Student: The target is a bacterial periplasmic mercury ion-binding protein. Where does the nanobody sit on it?

Tutor: On an acidic patch of helix and loops, with a phenylalanine among the charges. All structures and binding outcomes here come from computation, with none measured.

Student: These are the starting sequences, each numbered sequentially, with no antibody numbering scheme.

Target: MKNLILIMSMFISFGVTAAEKTVTLDVPGMFCPTCPITVKKSLINVDGVKDVKVSLKDKTAIVTYEDEAADVEDLTFATENSGYPSTVRK

Nanobody: DVQLQASGGGSVQAGGSLRLSCVASQNLSSNNLMGWYRQVPGSQRERVALIQGGRTRYAGSVEGRFTISRDNAKNSIYLQMNNLKPEDSAVYYCRATYGRMYWGQGTQVTVSS

Co-folded model of the target and the binder:
Amino acid sequence: MKNLILIMSMFISFGVTAAEKTVTLDVPGMFCPTCPITVKKSLINVDGVKDVKVSLKDKTAIVTYEDEAADVEDLTFATENSGYPSTVRK
Amino acid sequence: DVQLQASGGGSVQAGGSLRLSCVASQNLSSNNLMGWYRQVPGSQRERVALIQGGRTRYAGSVEGRFTISRDNAKNSIYLQMNNLKPEDSAVYYCRATYGRMYWGQGTQVTVSS
């Protein structure tokens, strides 16, 4: 009984991990074949970003990130700084 | 682990100025994102200003009145707040990203009409 309680106590603290979130950014300024490379680099360099899928056709970037390391404004700031202003798709 | 120490808050009449300072315990480069946020009780914390790599972004409500700056030698950022309005009253927090987000303790700004 005491050992089971200690095990339960040791595992309760891990019930919540940093949440991964996915957001779609509209990036209307991507007109060139190499534009997605720049946009992807700007986003992947943001601390907490785990994955970036950029579509030239759709003019979007789908970003997976850790909520505790980044927020959505970090992402739009990064693309803006690379010359590609973006907005969060609702 | 990054510790952030914010200071410079206080009370001021509308139209006045204040300068906030934030010192980081780690040597952050200009490429590490830093910023100022503010929160009024009962509301979500909102972004006031960001700075990274010499680039800045401001909330629309403060643009033209507030200026964020960075002094890498002092490992600090500042927020110069001019033409203060009662709507600017809030607790102001500094933030730094160094692998994850770190937050300073707040400094109260109170603007009386």
């Amino acid at each position: 009984m005491k050992n089971l309680i200690l095990i339960m106590s040791m595992f309760i603290s891990f019930g919540v991990t940093a949440a991964e979130k996915t957001v779609t950014l509209d990036v209307p300024g991507m007109f060139c074949p190499t534009c997605p490379i720049t946009v992807k680099k700007s986003l992947i360099n943001v601390d907490g970003v785990k994955d970036v899928k950029v579509s030239l056709k759709d003019k979007t970037a789908i970003v997976t990130y850790e909520d505790e390391a980044a927020d959505v404004e970090d992402l739009t700031f990064a693309t803006e700084n690379s010359g590609y202003p973006s907005t969060v798709r609702k | 682990d990054v510790q952030l120490q914010a200071s410079g808050g206080g009370s001021v009449q509308a139209g006045g100025s204040l300068r906030l300072s934030c010192v980081a315990s780690q040597n952050l480069s200009s490429n590490n994102l830093m910023g100022w946020y503010r929160q009024v009780p009962g509301s979500q914390r909102e972004r006031v200003a960001l700075i990274q790599g010499g680039r800045t972004r401001y909330a629309g409500s403060v643009e033209g009145r507030f200026t964020i700056s960075r002094d890498n030698a002092k490992n600090s950022i500042y927020l110069q707040m001019n033409n203060l309005k009662p709507e600017d009253s809030a607790v102001y927090y500094c933030r730094a990203t160094y692998g994850r987000m770190y937050w300073g303790q707040g400094t109260q700004v109170t603007v009386s009409s």

How do they meet?

Tutor: The target's helix offers Glu73, Asp74, Thr76, Phe77, Glu80 and Asn81, and its loops offer Asp47 and the stretch from Asp67 to Asp71. The nanobody's CDR1 and CDR2 gather around Phe77, CDR3 lies along the loops, and arginines pair with several acids.

Student: Each trial alters the parent, the best design so far. What happens with proline in place of Leu33 in CDR1 and lysine in place of Thr56 in CDR2?

Tutor: Predicted binding is far weaker. Leu33 rests against the target's Asp74 and Phe77, while Thr56 only grazes Phe77. After the swaps, no reliable bound arrangement emerges. Proline may disturb the loop and its packing, but the two swaps cannot be judged separately.

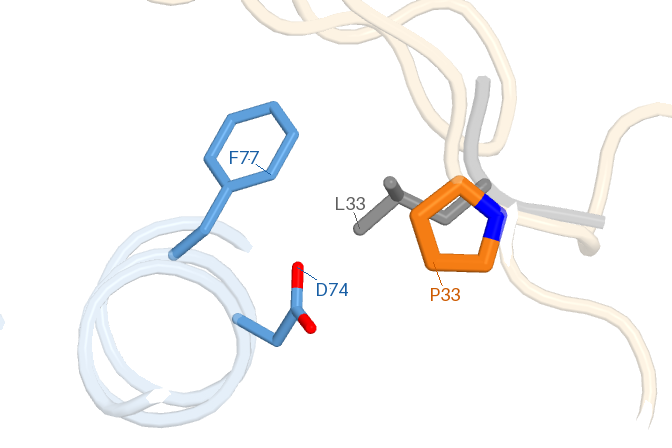
Proline in place of Leu33 near the target's Asp74 and Phe77, with the old side chain gray, the new one orange and target residues blue. Each close-up shows one of several predicted models, with close polar atoms joined by dashes; the text follows the consensus of the predictions, so the two can differ.

Student: And phenylalanine in place of Tyr98, in CDR3?

Tutor: That ranks worse. Either ring only brushes the target's Asp47. Elsewhere, the nanobody's Gln52 loses its packing on Phe77, and its Met101 no longer packs against Glu68. Why removing a hydroxyl should do this is unclear.

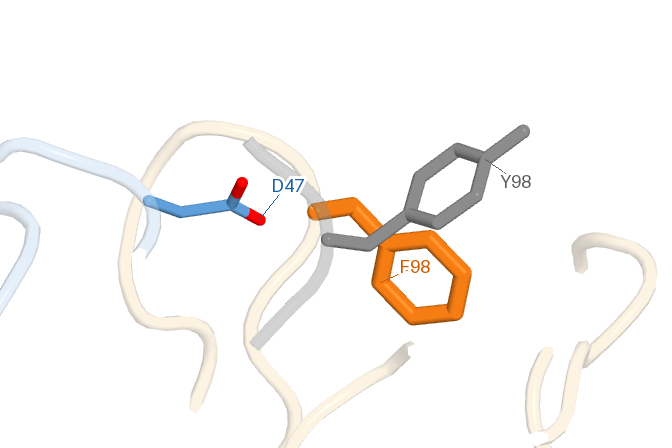
Phenylalanine in place of Tyr98, with the target's Asp47.

Student: What about lysine in place of neighboring Gly99?

Tutor: It ranks about level with the parent. Both residues hydrogen-bond to the target's Asp47 through their backbone. The added positive charge finds no salt bridge, which may be why it brings nothing.

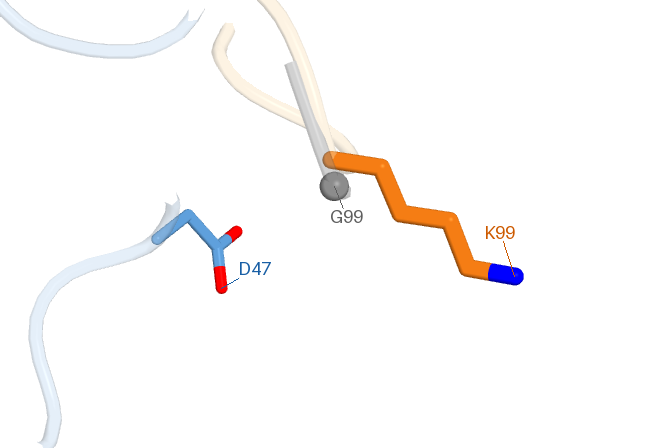
Lysine in place of Gly99, with the target's Asp47.

Student: Suppose we put isoleucine in place of Leu33 and glutamate in place of Arg100 in CDR3?

Tutor: The pair underperforms badly in silico. In the parent, Leu33 touches the target's Asp74 and Phe77, and Arg100 touches Ala69; the variant has no dependable docking position. Isoleucine branches nearer the backbone and may fit poorly, while glutamate brings negative charge toward an acidic surface. Either could be responsible.

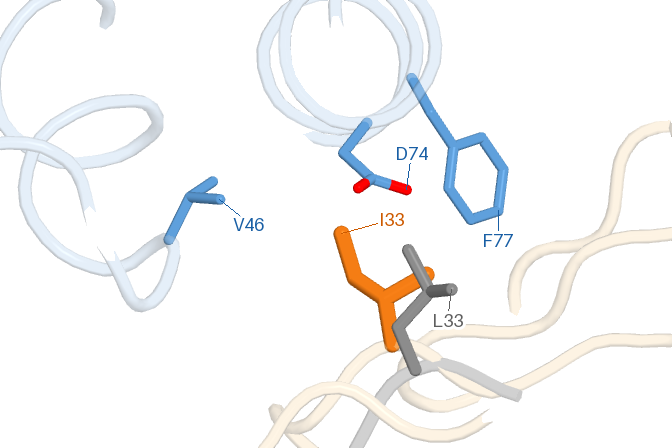
Isoleucine in place of Leu33, with the target's Val46, Asp74 and Phe77.

Student: How does asparagine in place of Arg55, in CDR2, fare?

Tutor: It is predicted to boost binding, so this design becomes the parent. Asparagine lies against the target's Phe77 and Asn81, just as arginine does. The arginine has no salt bridge here, so perhaps a compact, neutral side chain does the same job with less flexibility to give up. The contacts alone don't explain the gain.

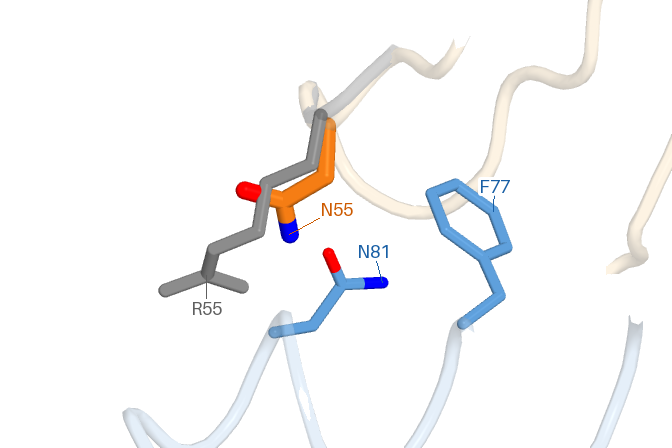
Asparagine in place of Arg55, with the target's Phe77 and Asn81.

Student: With Asn55 carried forward, what does alanine in place of Tyr98 do?

Tutor: Predicted binding is essentially unchanged. Alanine keeps the same faint touch on the target's Asp47. The ring therefore seems dispensable, which makes the phenylalanine result hard to read as a simple loss of contact.

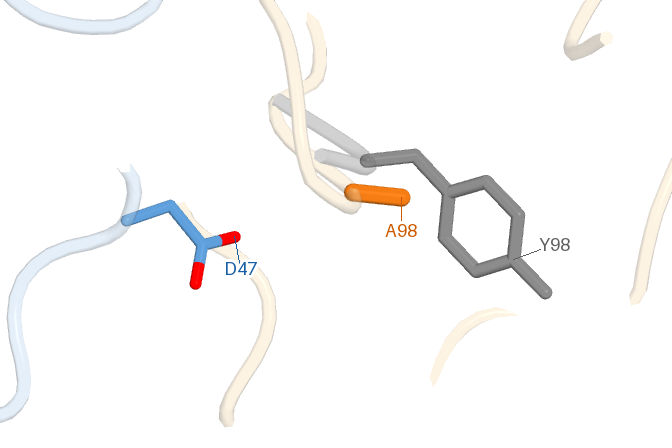
Alanine in place of Tyr98, with the target's Asp47.

Student: And isoleucine in place of Thr56?

Tutor: The ranking hardly moves. Like threonine, isoleucine only skims the target's Phe77. A more hydrophobic side chain presumably needs closer contact to be useful.

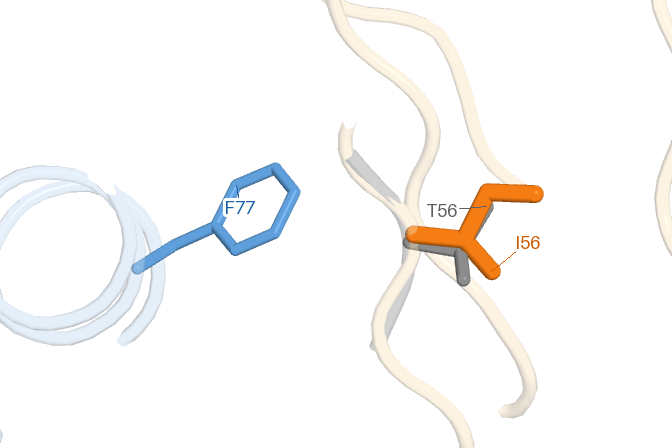
Isoleucine in place of Thr56, with the target's Phe77.

Student: What of arginine in place of Ile51 together with lysine in place of Arg57, both in CDR2?

Tutor: This is expected to be a weaker binder. Position 51 has only a glancing contact with the target's Phe77 either way. Arg57, however, hydrogen-bonds to the backbone of the target's Glu73 and Thr76 and to the Thr76 side chain, packs against Thr76 and Phe77, and forms a salt bridge with Glu80. Lysine keeps the bridge and lies against Phe77 and Glu80, but loses the hydrogen bonds. That makes it a suspect, though this trial doesn't isolate it.

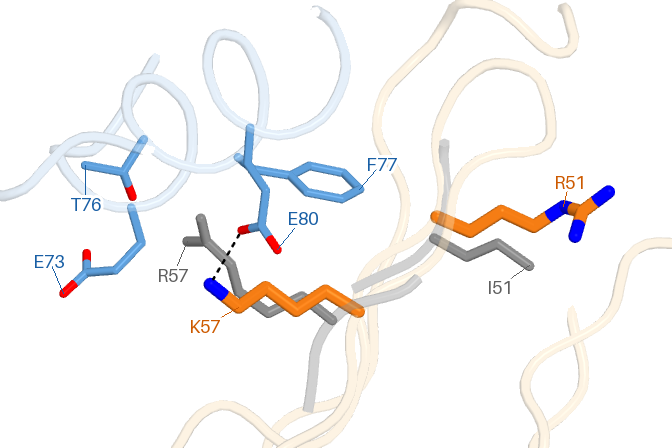
Lysine in place of Arg57 and arginine in place of Ile51, with the target's Glu73, Thr76, Phe77 and Glu80.

Student: Then what about lysine in place of Arg57 alone?

Tutor: It also ranks worse. The salt bridge to the target's Glu80 and the contact with Phe77 survive, but the hydrogen bonds and the Thr76 packing go. Charge alone appears insufficient: arginine's flat guanidinium group can donate hydrogen bonds to partners spread along the helix, which lysine's single amino group struggles to reach.

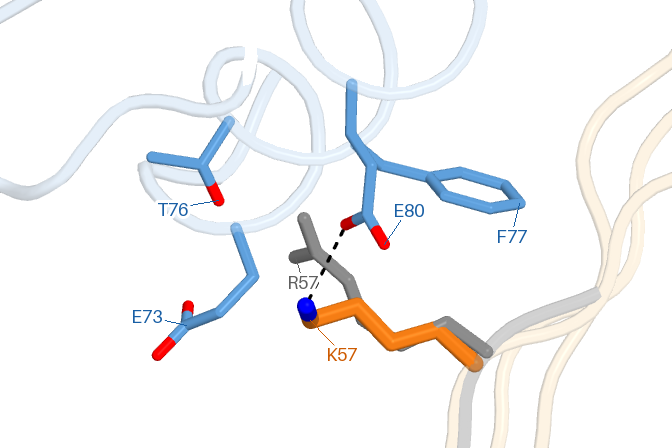
Lysine in place of Arg57, with the target's Glu73, Thr76, Phe77 and Glu80.

Student: How about phenylalanine in place of Leu50, in CDR2, with threonine in place of Ile51?

Tutor: The combination underperforms in silico. Phenylalanine packs against the target's Phe77 as leucine does, while threonine loses isoleucine's light touch there. The nanobody's framework Arg47 even gains salt bridges to Asp71 and Asp74. The larger ring or the more polar neighbor may unsettle the fit, but the contacts don't reveal which.

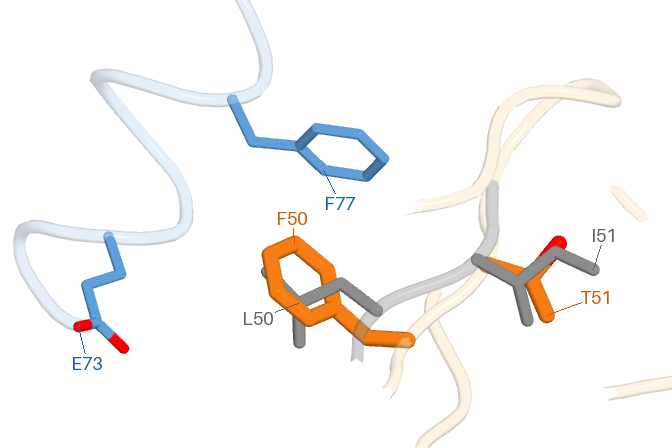
Phenylalanine in place of Leu50 and threonine in place of Ile51, with the target's Glu73 and Phe77.

Student: And tyrosine in place of Thr56?

Tutor: There is no real change in predicted binding. Even this large ring stays at the fringe of the target's Phe77. Together with isoleucine, it suggests that position 56 contributes little to the interface.

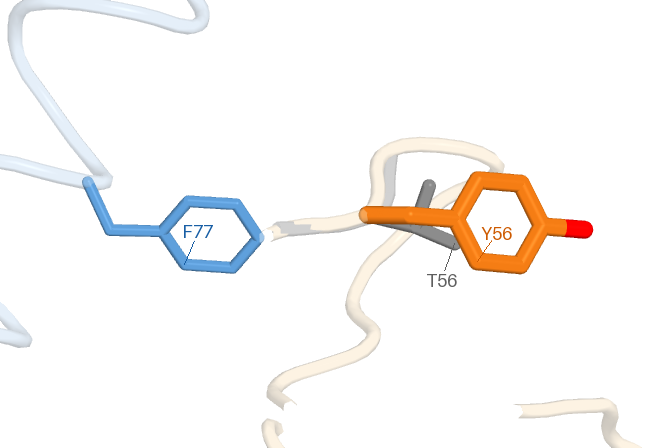
Tyrosine in place of Thr56, with the target's Phe77.

Student: What happens with tyrosine in place of Leu50 and lysine in place of Arg95 in CDR3?

Tutor: That design ranks far worse. Tyrosine keeps leucine's contact with the target's Phe77, adds packing on Glu73, and hydrogen-bonds to Asp71 and Asp74. Lysine retains arginine's salt bridges to those same aspartates. Meanwhile, the nanobody's Arg57 loses its hydrogen bonds to the helix backbone and its packing on Thr76. The new contacts may come at the cost of better ones, though neither swap can be singled out.

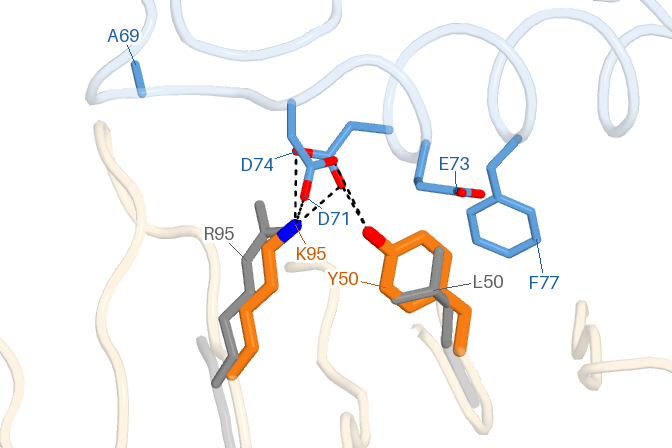
Tyrosine in place of Leu50 and lysine in place of Arg95, with the target's Ala69, Asp71, Glu73, Asp74 and Phe77.

Student: What does arginine in place of Thr97, in CDR3, do?

Tutor: It is predicted to diminish binding sharply. Threonine nestles against the target's Asp47, whereas with arginine the complex has no trustworthy arrangement. Despite the nearby negative charge, there may simply be too little room for so long a side chain.

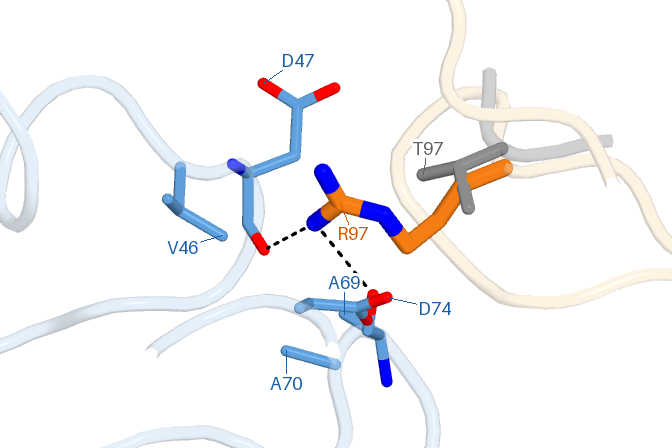
Arginine in place of Thr97, with the target's Val46, Asp47, Ala69, Ala70 and Asp74.

Student: And arginine in place of Gly99?

Tutor: It performs much like the parent in silico. The backbone hydrogen bond to the target's Asp47 persists, and no salt bridge appears. With glycine, lysine and arginine alike, the backbone seems to do the work.

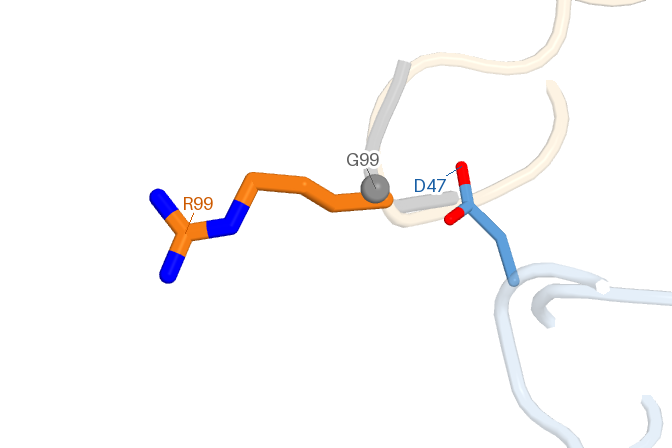
Arginine in place of Gly99, with the target's Asp47.

Student: How does lysine in place of Met101, in CDR3, turn out?

Tutor: It outperforms the parent in silico and is carried forward. Methionine makes a backbone-to-backbone hydrogen bond with the target's Glu68 and leans on Ala69. Lysine keeps both, adds packing against Glu68 and Asp71, hydrogen-bonds to the backbone of Asp67, and forms a salt bridge with Asp71. It probably suits this acidic loop because it is slender like methionine but ends in a positive charge.

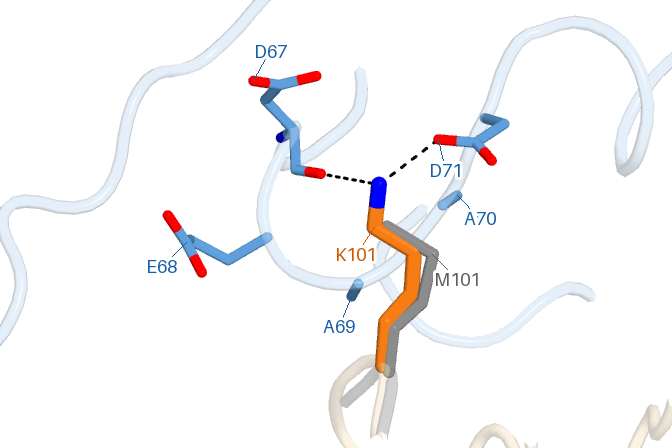
Lysine in place of Met101, with the target's loop from Asp67 to Asp71.

Student: From that new parent, what about arginine in place of Lys101?

Tutor: Predicted binding is much weaker. Arginine keeps the hydrogen bonds and the salt bridge to the target's Asp71, and adds a bridge to Asp67. Its packing shifts, leaving Glu68 and Asp71 and taking in Ala70 alongside Ala69. The broader tip may fit less snugly, but the contacts don't account for so large a drop.

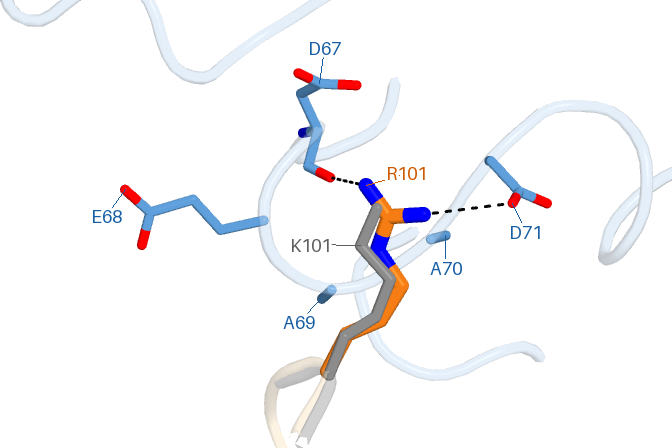
Arginine in place of Lys101, with the target's loop from Asp67 to Asp71.

Student: And valine in place of Arg95?

Tutor: This is expected to be a far weaker binder. Arginine's salt bridges to the target's Asp71 and Asp74 vanish, and valine makes no lasting contact. The nanobody's Lys101 also loses its hydrogen bond to Asp67 and its packing on Glu68 and Asp71. New contacts from the nanobody's Tyr37, Arg57 and Arg100 don't compensate. Arg95 appears both to pair with the acids and to help seat CDR3.

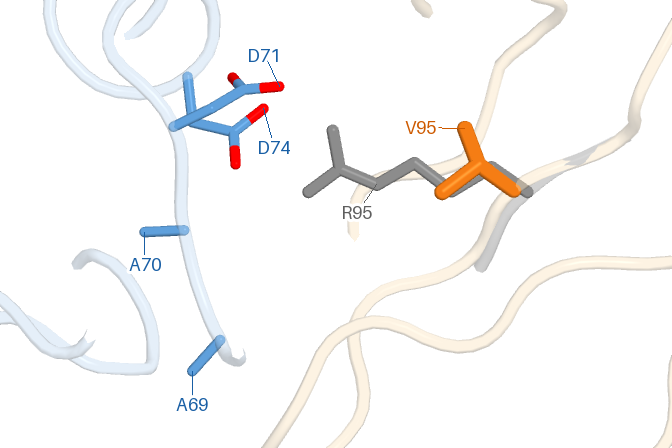
Valine in place of Arg95, with the target's Ala69, Ala70, Asp71 and Asp74.

Student: What about valine in place of Thr97 with aspartate in place of Tyr98?

Tutor: The pair ranks better and is kept. Valine, similar to threonine in shape but nonpolar, preserves the packing against the target's Asp47. Aspartate replaces tyrosine's faint contact with a negative charge close to Asp47, which would normally be unfavorable. The contacts leave the gain unexplained, and neither swap can take the credit alone.

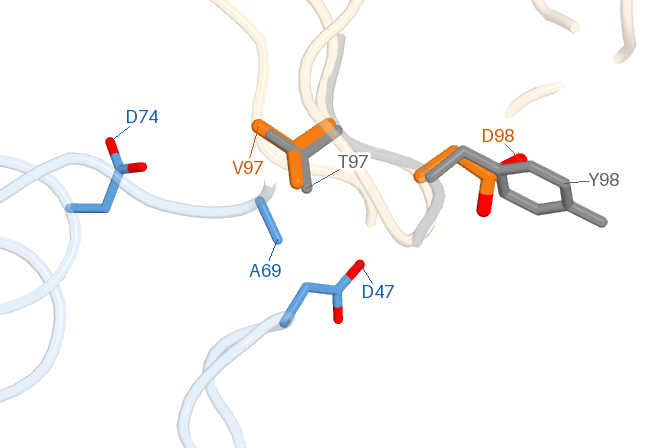
Valine in place of Thr97 and aspartate in place of Tyr98, with the target's Asp47, Ala69 and Asp74.

Student: Which design is best overall?

Tutor: The one carrying Asn55, Val97, Asp98 and Lys101. It ranks far better than the start, and its interface is predicted with confidence.

Its sequence is: DVQLQASGGGSVQAGGSLRLSCVASQNLSSNNLMGWYRQVPGSQRERVALIQGGNTRYAGSVEGRFTISRDNAKNSIYLQMNNLKPEDSAVYYCRAVDGRKYWGQGTQVTVSS

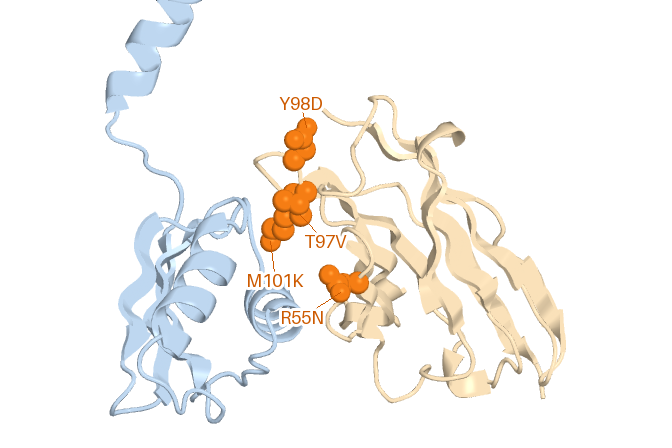
The whole final complex, with the target pale blue, the nanobody pale orange and side chains that differ from the start as orange spheres.

Student: So what does this target want from a binder?

Tutor: The predictions favor positive side chains matched to particular acids. On the nanobody, that means Arg57 along the helix at Glu80, Arg95 between Asp71 and Asp74, and Lys101 against the loop at Asp71. Framework Arg47 also pairs with Glu73, though no trial varies it.

Around the target's Phe77, they favor Asn55 and retain Leu33 and Leu50, although those leucines are only changed in paired swaps. Beside the target's Asp47, they favor a compact residue at nanobody position 97, with the best result from Val97 and Asp98 together. The backbone at position 99 supplies a hydrogen bond there, and both that position and 56 tolerate varied side chains.

They argue against stripping the charge from position 95, crowding position 97, or treating lysine and arginine as interchangeable. Even on this acidic surface, a positive charge seems to help only where its side chain fits and reaches a partner.